# Substitutions in a minibinder against phage tail protein E

The target is phage tail protein E.

Target sequence: MSKKNDNAITLAKPVVRGDEKITQVTITDEIKQAGSLRGLKLVNVMNMDVDSVAILLTRVTSPRLKQTEINEMDTRDFVSLSEALVPFLTPAGSGASSEAETENQ

Starting minibinder sequence: SAEEAANNARLDRYLRNIDKFEDMFARQKIDFDRFKRKLARKVARQKRSGGKGTLAAFLRLMRAAIDDVLAEQ

All structures and binding effects described here are computational predictions, and none comes from an experiment.

## I66H

With I66H, in the binder's third helix, the modelled interface deteriorates sharply. Histidine lies against the same target residues as isoleucine, T75 and R76, but nearby the binder's I30 loses contact with target T75 and its M62 with target V79. The flat, polar ring probably fits this spot less well than a branched aliphatic group and disturbs the packing around it. The starting design remains the parent sequence.

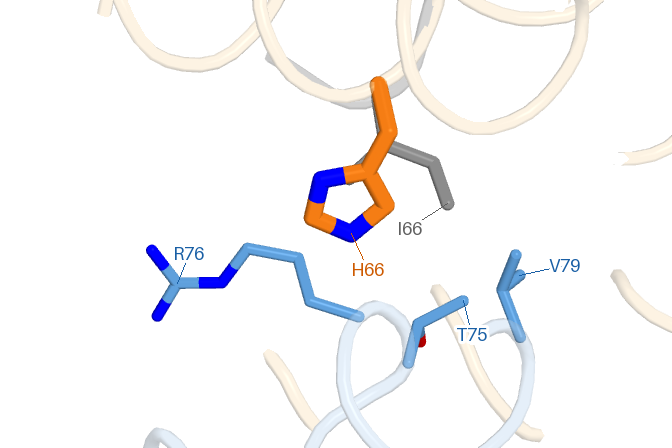
I66H beside target T75, R76 and V79, with the old side chain in gray, the new one in orange and target residues in blue. Throughout, dashed lines are the polar contacts of just the one model drawn; the discussion ignores those that don't recur across predictions.

## Q28N

Q28N, in the binder's first helix, comes out ahead in the prediction. Glutamine hydrogen-bonds to the backbone of target E72, M73 and T75 and rests against D74 and T75. Asparagine gives up the bond to E72, keeps the other contacts and adds a hydrogen bond to the T75 side chain.

Here a target loop leads into a helix, leaving backbone groups available to a polar partner. The amide, now on a side chain shorter by one methylene, appears better placed to engage both that backbone and the threonine hydroxyl. This variant becomes the parent sequence.

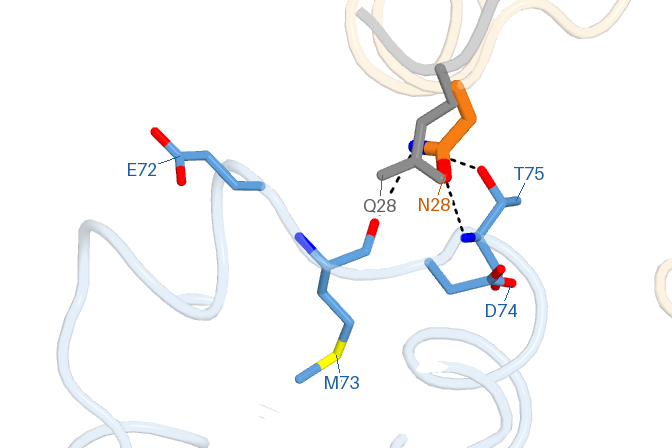
Q28N with target E72, M73, D74 and T75.

## F25N

The variant carrying F25N, in the first helix, is much less likely to bind, by the model. Phenylalanine makes a nonpolar contact with target T75. Asparagine still touches that residue and hydrogen-bonds to it, and binder F21 also comes into contact with it. However, binder N28 loses all its interactions with T75.

The new amide may compete with N28 for the threonine, or removing the ring may loosen the packing that holds N28 in place. A new hydrogen bond can thus come at the expense of an established network. F25 is retained.

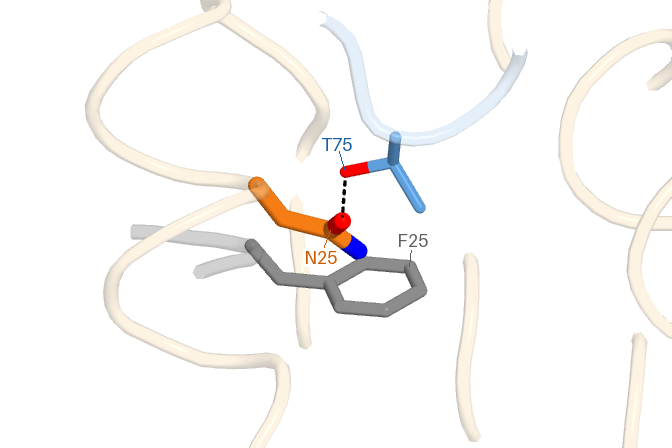
F25N next to target T75.

## S49A

S49A leaves the modelled interface essentially unchanged. The position lies in the binder's second helix, and neither serine nor alanine makes a persistent contact with the target, so the hydroxyl appears to matter little. The substitution is not carried forward.

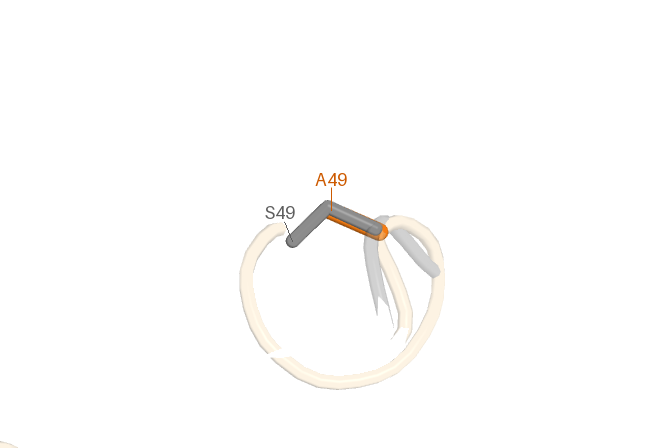
S49A, with the old binder laid onto the new pose and no target residue near enough to draw.

## I30N/M62Y/R63Y

The combination I30N/M62Y/R63Y is computed to be highly unfavorable, and the variant cannot be placed on the target with confidence. In the parent sequence, the loop residue I30 touches target T75. From the third helix, M62 and R63 lie against target V79, and R63 also forms a hydrogen bond to S80 and a salt bridge with E83.

The substitutions make a hydrophobic contact polar, remove a positive charge and put bulky rings in place of flexible chains. Any of these could be responsible, and none is kept.

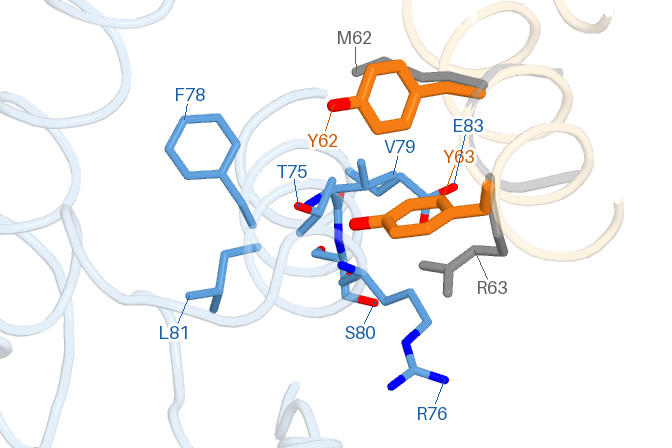
M62Y and R63Y near target T75, R76, V79, S80 and E83, with the variant laid onto the earlier design's pose.

## R13A/R27Q/I66S

With R13A/R27Q/I66S, the modelled interaction gets much weaker, and no reliable binding arrangement emerges. In the parent sequence, the first helix donates hydrogen bonds from R13 to target N47 and from R27 to the backbone of target N71, while I66 in the third helix meets target T75.

Alanine has no side-chain donor, glutamine is shorter than arginine and uncharged, and serine offers little nonpolar surface. Weakening several separate sites at once plausibly explains the loss, although their shares are unknown. The parent sequence stands.

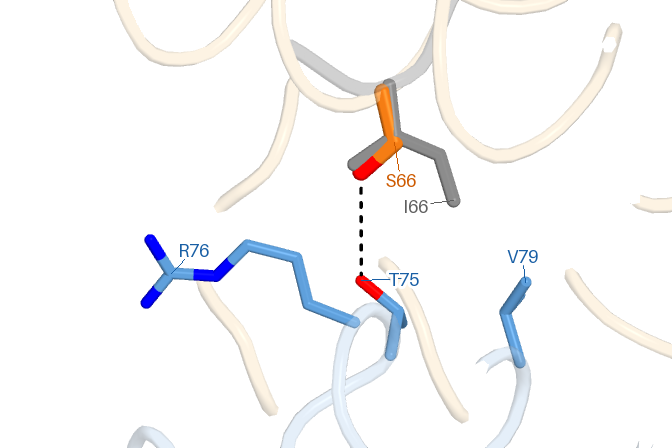
I66S with target T75, R76 and V79.

## I66W

I66W falls far behind in the prediction. The parent's isoleucine contacts target T75, whereas the tryptophan variant has no dependable placement from which to read contacts. The indole may be too large for the space between the binder's third helix and the target helix. Taken with I66H, this suggests that the site suits a compact aliphatic side chain better than an aromatic ring. I66 stays.

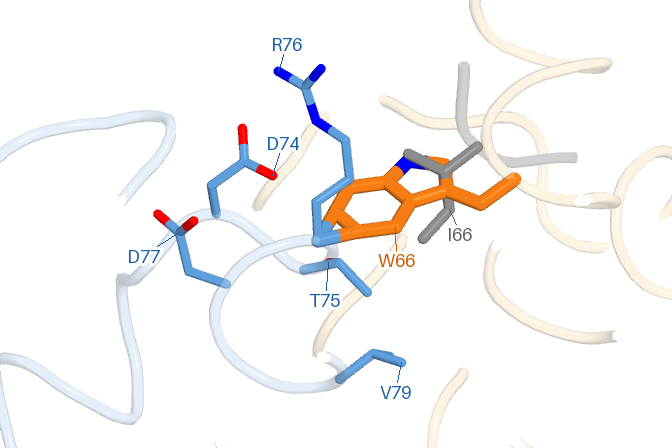
I66W among target D74, T75, R76, D77 and V79.

## M24V/R27G/L70F

The modelled interface deteriorates greatly with M24V/R27G/L70F. In the first helix, M24 reaches target T75 and F78, while the shorter valine touches only V50. Glycine at position 27 loses arginine's hydrogen bond to the target N71 backbone, and binder N28 loses its bond to the T75 side chain. In the third helix, phenylalanine meets target R76 just as L70 does.

The lost contacts cluster around the first helix, which valine and glycine could also destabilize, but no single substitution is isolated as the cause. The variant is discarded.

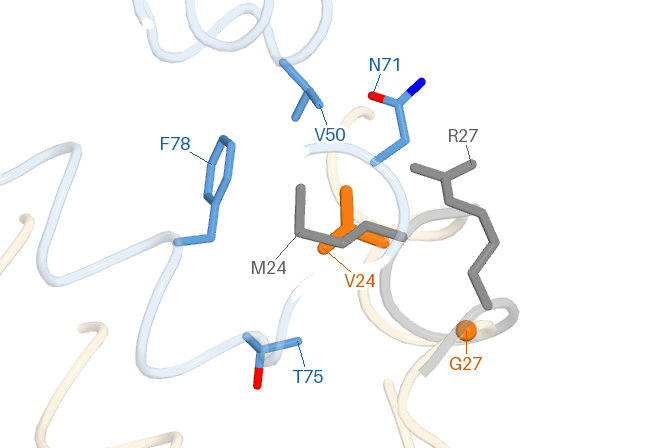
M24V and R27G with target V50, N71, T75 and F78.

## N28Y

N28Y, in the first helix, is computed to be strongly unfavorable. Tyrosine lies against target K13, E72, M73 and D74 and hydrogen-bonds to the backbone of E72 and D74. It gives up asparagine's bond to the M73 backbone and every interaction with T75, and binder I66 also loses touch with T75.

The ring seems too bulky to sit where the amide does. As with F25N, a poor outcome accompanies the separation of position 28 from target T75, despite new contacts. N28 is retained.

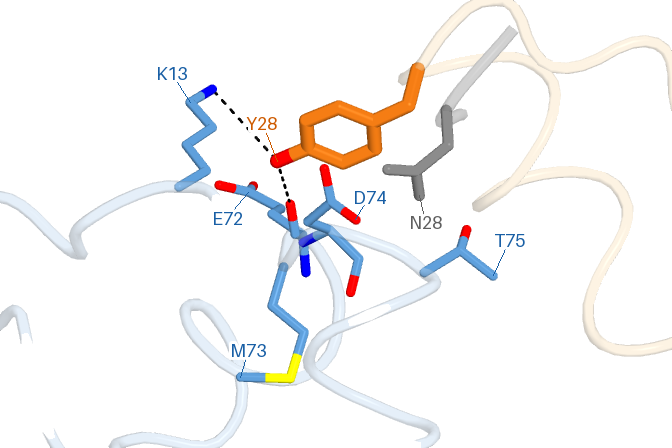
N28Y with target K13, E72, M73, D74 and T75.

## F21I/I30E/R63I

By the model, F21I/I30E/R63I makes the binder far less likely to bind, and its position on the target becomes uncertain. In the parent sequence, F21 of the first helix covers a hydrophobic patch formed by target M48, V50 and F78. I30 in the loop touches target T75, and R63 in the third helix engages V79, S80 and E83.

Isoleucine may underfill the patch, glutamate brings charge to a nonpolar contact, and isoleucine at position 63 cannot form a salt bridge. These effects cannot be separated, and the parent sequence is unchanged.

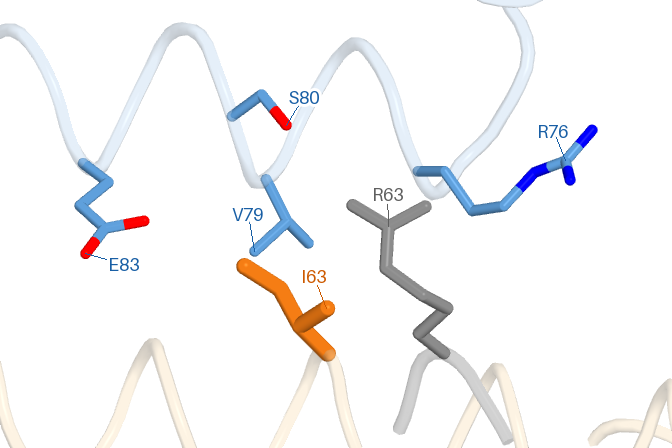
R63I facing target R76, V79, S80 and E83.

## A56M

With A56M, in the third helix, the modelled interaction gets stronger. Alanine only grazes target V86, whereas methionine settles against both V86 and E83. These residues lie one turn apart on the target helix, and the long, flexible side chain probably covers nonpolar surface that alanine leaves exposed. The variant becomes the parent sequence, which now carries Q28N/A56M.

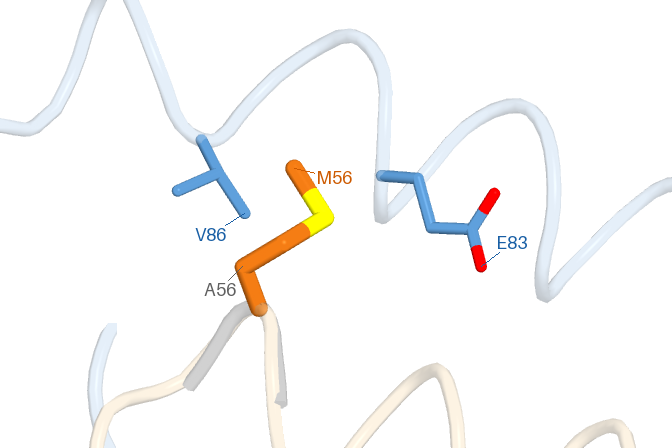
A56M with target E83 and V86.

## R13H/A44E/L59Y

The modelled interface improves with R13H/A44E/L59Y. In the third helix, tyrosine keeps leucine's contacts with target M48, S82 and E83 and extends to V86. In the first helix, histidine preserves arginine's hydrogen bond to target N47 but no longer lies against it. Position 44, in the second helix, has no lasting target contact before or after.

Neighboring contacts also adjust. Binder Y14 moves from target N47 to M48, binder M24 gains target V50, and binder M56 gains target P87. Meanwhile, binder N17 loses its hydrogen bond to the target N47 backbone, and binder K20 its salt bridge with target D49. Fuller hydrophobic packing appears to outweigh these polar losses, though no one substitution can be credited. All three enter the parent sequence.

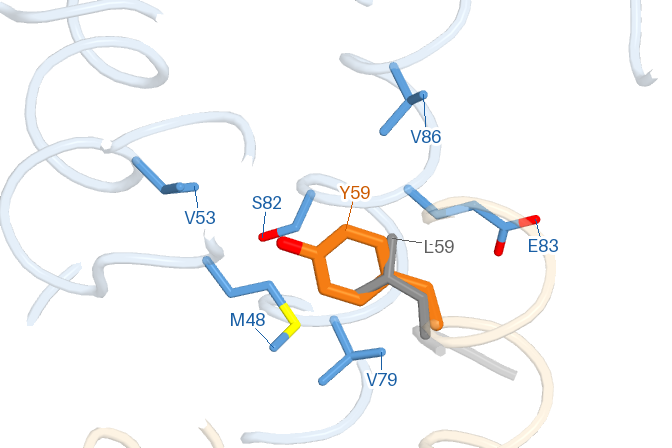
L59Y with target M48, V53, V79, S82, E83 and V86.

## F25W/N28F/M56L

F25W/N28F/M56L comes out far behind in the prediction, and the binder shifts on the target. In the first helix, position 25 moves from target T75 to V50, F78 and V79. Phenylalanine at position 28 touches target V50, T75 and F78 but cannot make asparagine's hydrogen bonds. In the third helix, leucine keeps methionine's contacts with target E83 and V86 and loses P87.

Binder F21 leaves target V50 and F78 for D49, and binder M24 trades target T75 for D51, while binder N17 regains its bond to the target N47 backbone. The new rings seem to take over the hydrophobic patch, pushing its former partners toward acidic residues. The individual effects are unresolved, and the variant is dropped.

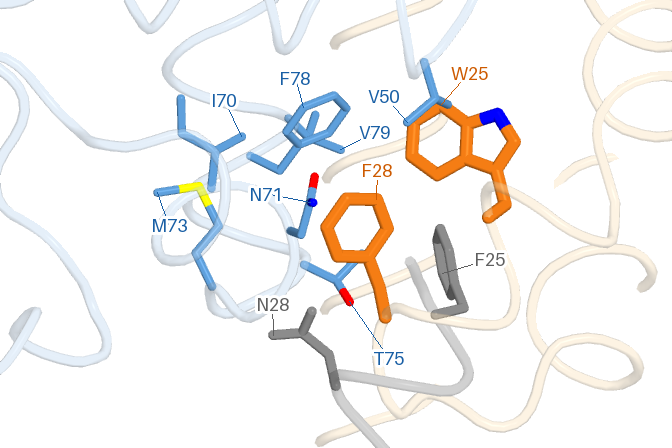
F25W and N28F near target V50, M73, T75, F78 and V79, with the old binder laid onto the new pose.

## K20R/R27Y/R63K

K20R/R27Y/R63K is computed to be roughly neutral. In the first helix, K20 only brushes the target between N47 and V50, while arginine forms a salt bridge with D49. Tyrosine at position 27 exchanges the hydrogen bond to the target N71 backbone for contact with E72, and binder N28 loses its bond to the T75 backbone. In the third helix, lysine loses touch with target S80 but keeps the V79 contact and the E83 salt bridge.

Gains and losses may cancel, and the result suggests that either basic residue can serve at position 63. The parent sequence is kept.

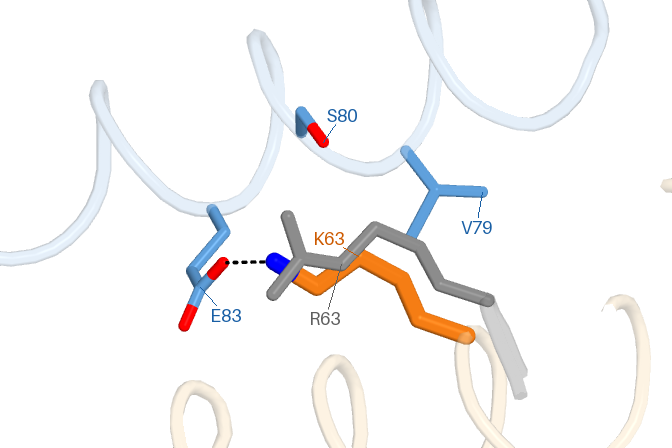
R63K with target V79, S80 and E83.

## M56A

The reversion M56A, in the third helix, leaves the modelled interaction about as strong as before. Alanine loses methionine's contacts with target E83 and P87 but still touches V86, and binder I66 regains target T75.

The earlier benefit of methionine therefore seems to depend on its surroundings. One possibility is that binder Y59, which now also reaches target V86, makes it partly redundant. M56 remains in the parent sequence.

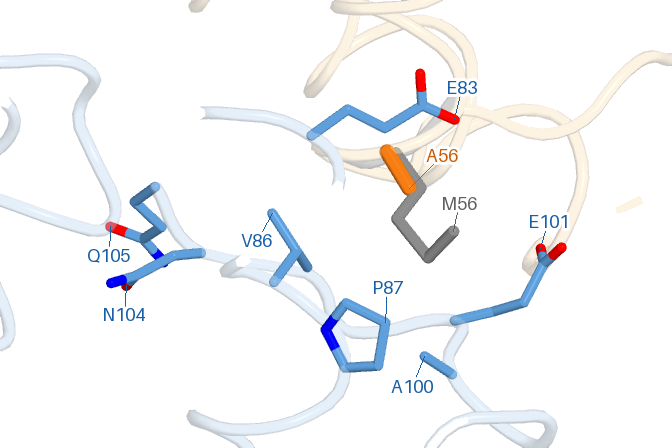
M56A with target E83, V86 and P87, along with A100, E101, N104 and Q105.

## S49A

On the current parent sequence, S49A again comes out about level in the prediction. This second-helix position has no sustained target contact with either side chain, and serine is retained.

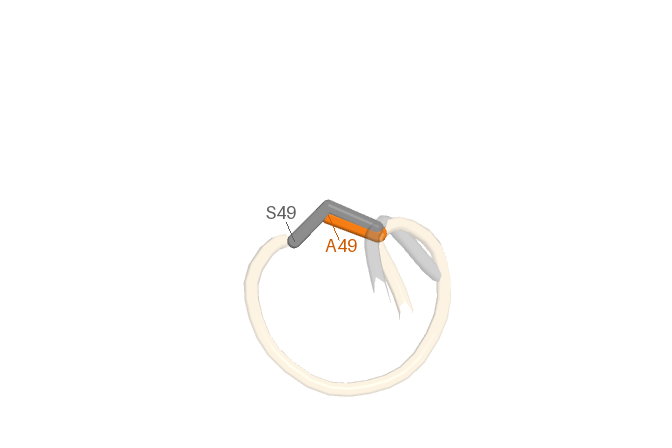
S49A, with no target residue close enough to be drawn.

## Q46R

With Q46R, the binder is about as likely to bind as before, by the model. Neither glutamine nor arginine holds a contact with the target from this second-helix position, so the added charge apparently finds no partner there. The substitution is not adopted.

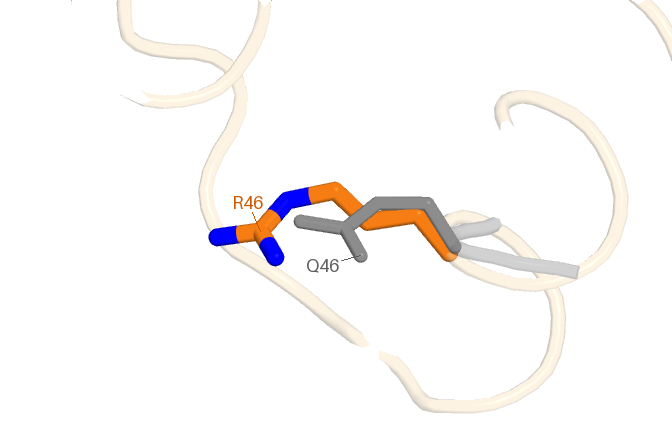
Q46R, with no target residue within drawing range.

## Final design and interface preferences

The best design overall carries R13H/Q28N/A44E/A56M/L59Y. It comes out far ahead of the starting design in the prediction, and its interface is modelled with confidence.

Final sequence: SAEEAANNARLDHYLRNIDKFEDMFARNKIDFDRFKRKLARKVERQKRSGGKGTLMAFYRLMRAAIDDVLAEQ

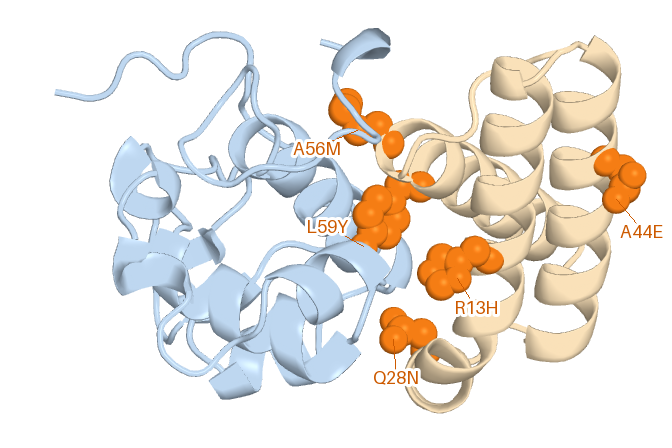
The whole final complex, with the target in pale blue, the binder in pale orange and side chains that differ from the start as orange spheres.

The predictions favor a binder whose first and third helices cover the target's hydrophobic surface. Binder F21 and M24 share target V50 and F78, while Y14, F21, L55, F58 and Y59 surround target M48. Binder L55, M56 and Y59 meet target V86, and M62 meets V79. These positions appear to suit sizeable nonpolar or aromatic side chains, although alanine is tolerated at position 56 in the final background.

The clearest predicted preferences lie around target T75 and R76. Binder position 28 favors a short amide that hydrogen-bonds to the M73 and T75 backbone and to the threonine hydroxyl. Nonpolar residues support it, with F25 and I30 against T75 and the aliphatic I66 and L70 against R76. Elsewhere, the model favors a positive charge at binder position 63, which joins R60 in pairing with target E83. Binder H13 and R27 add hydrogen bonds to target N47 and N71, but their exact identity seems less critical.

The predictions argue against aromatic rings at binder positions 28 and 66, a polar replacement for F25, and changes that strip several established contacts at once. They show no gain from the isolated substitutions in the second helix. Added contacts are favored when they extend the hydrophobic packing and leave the network around target T75 intact.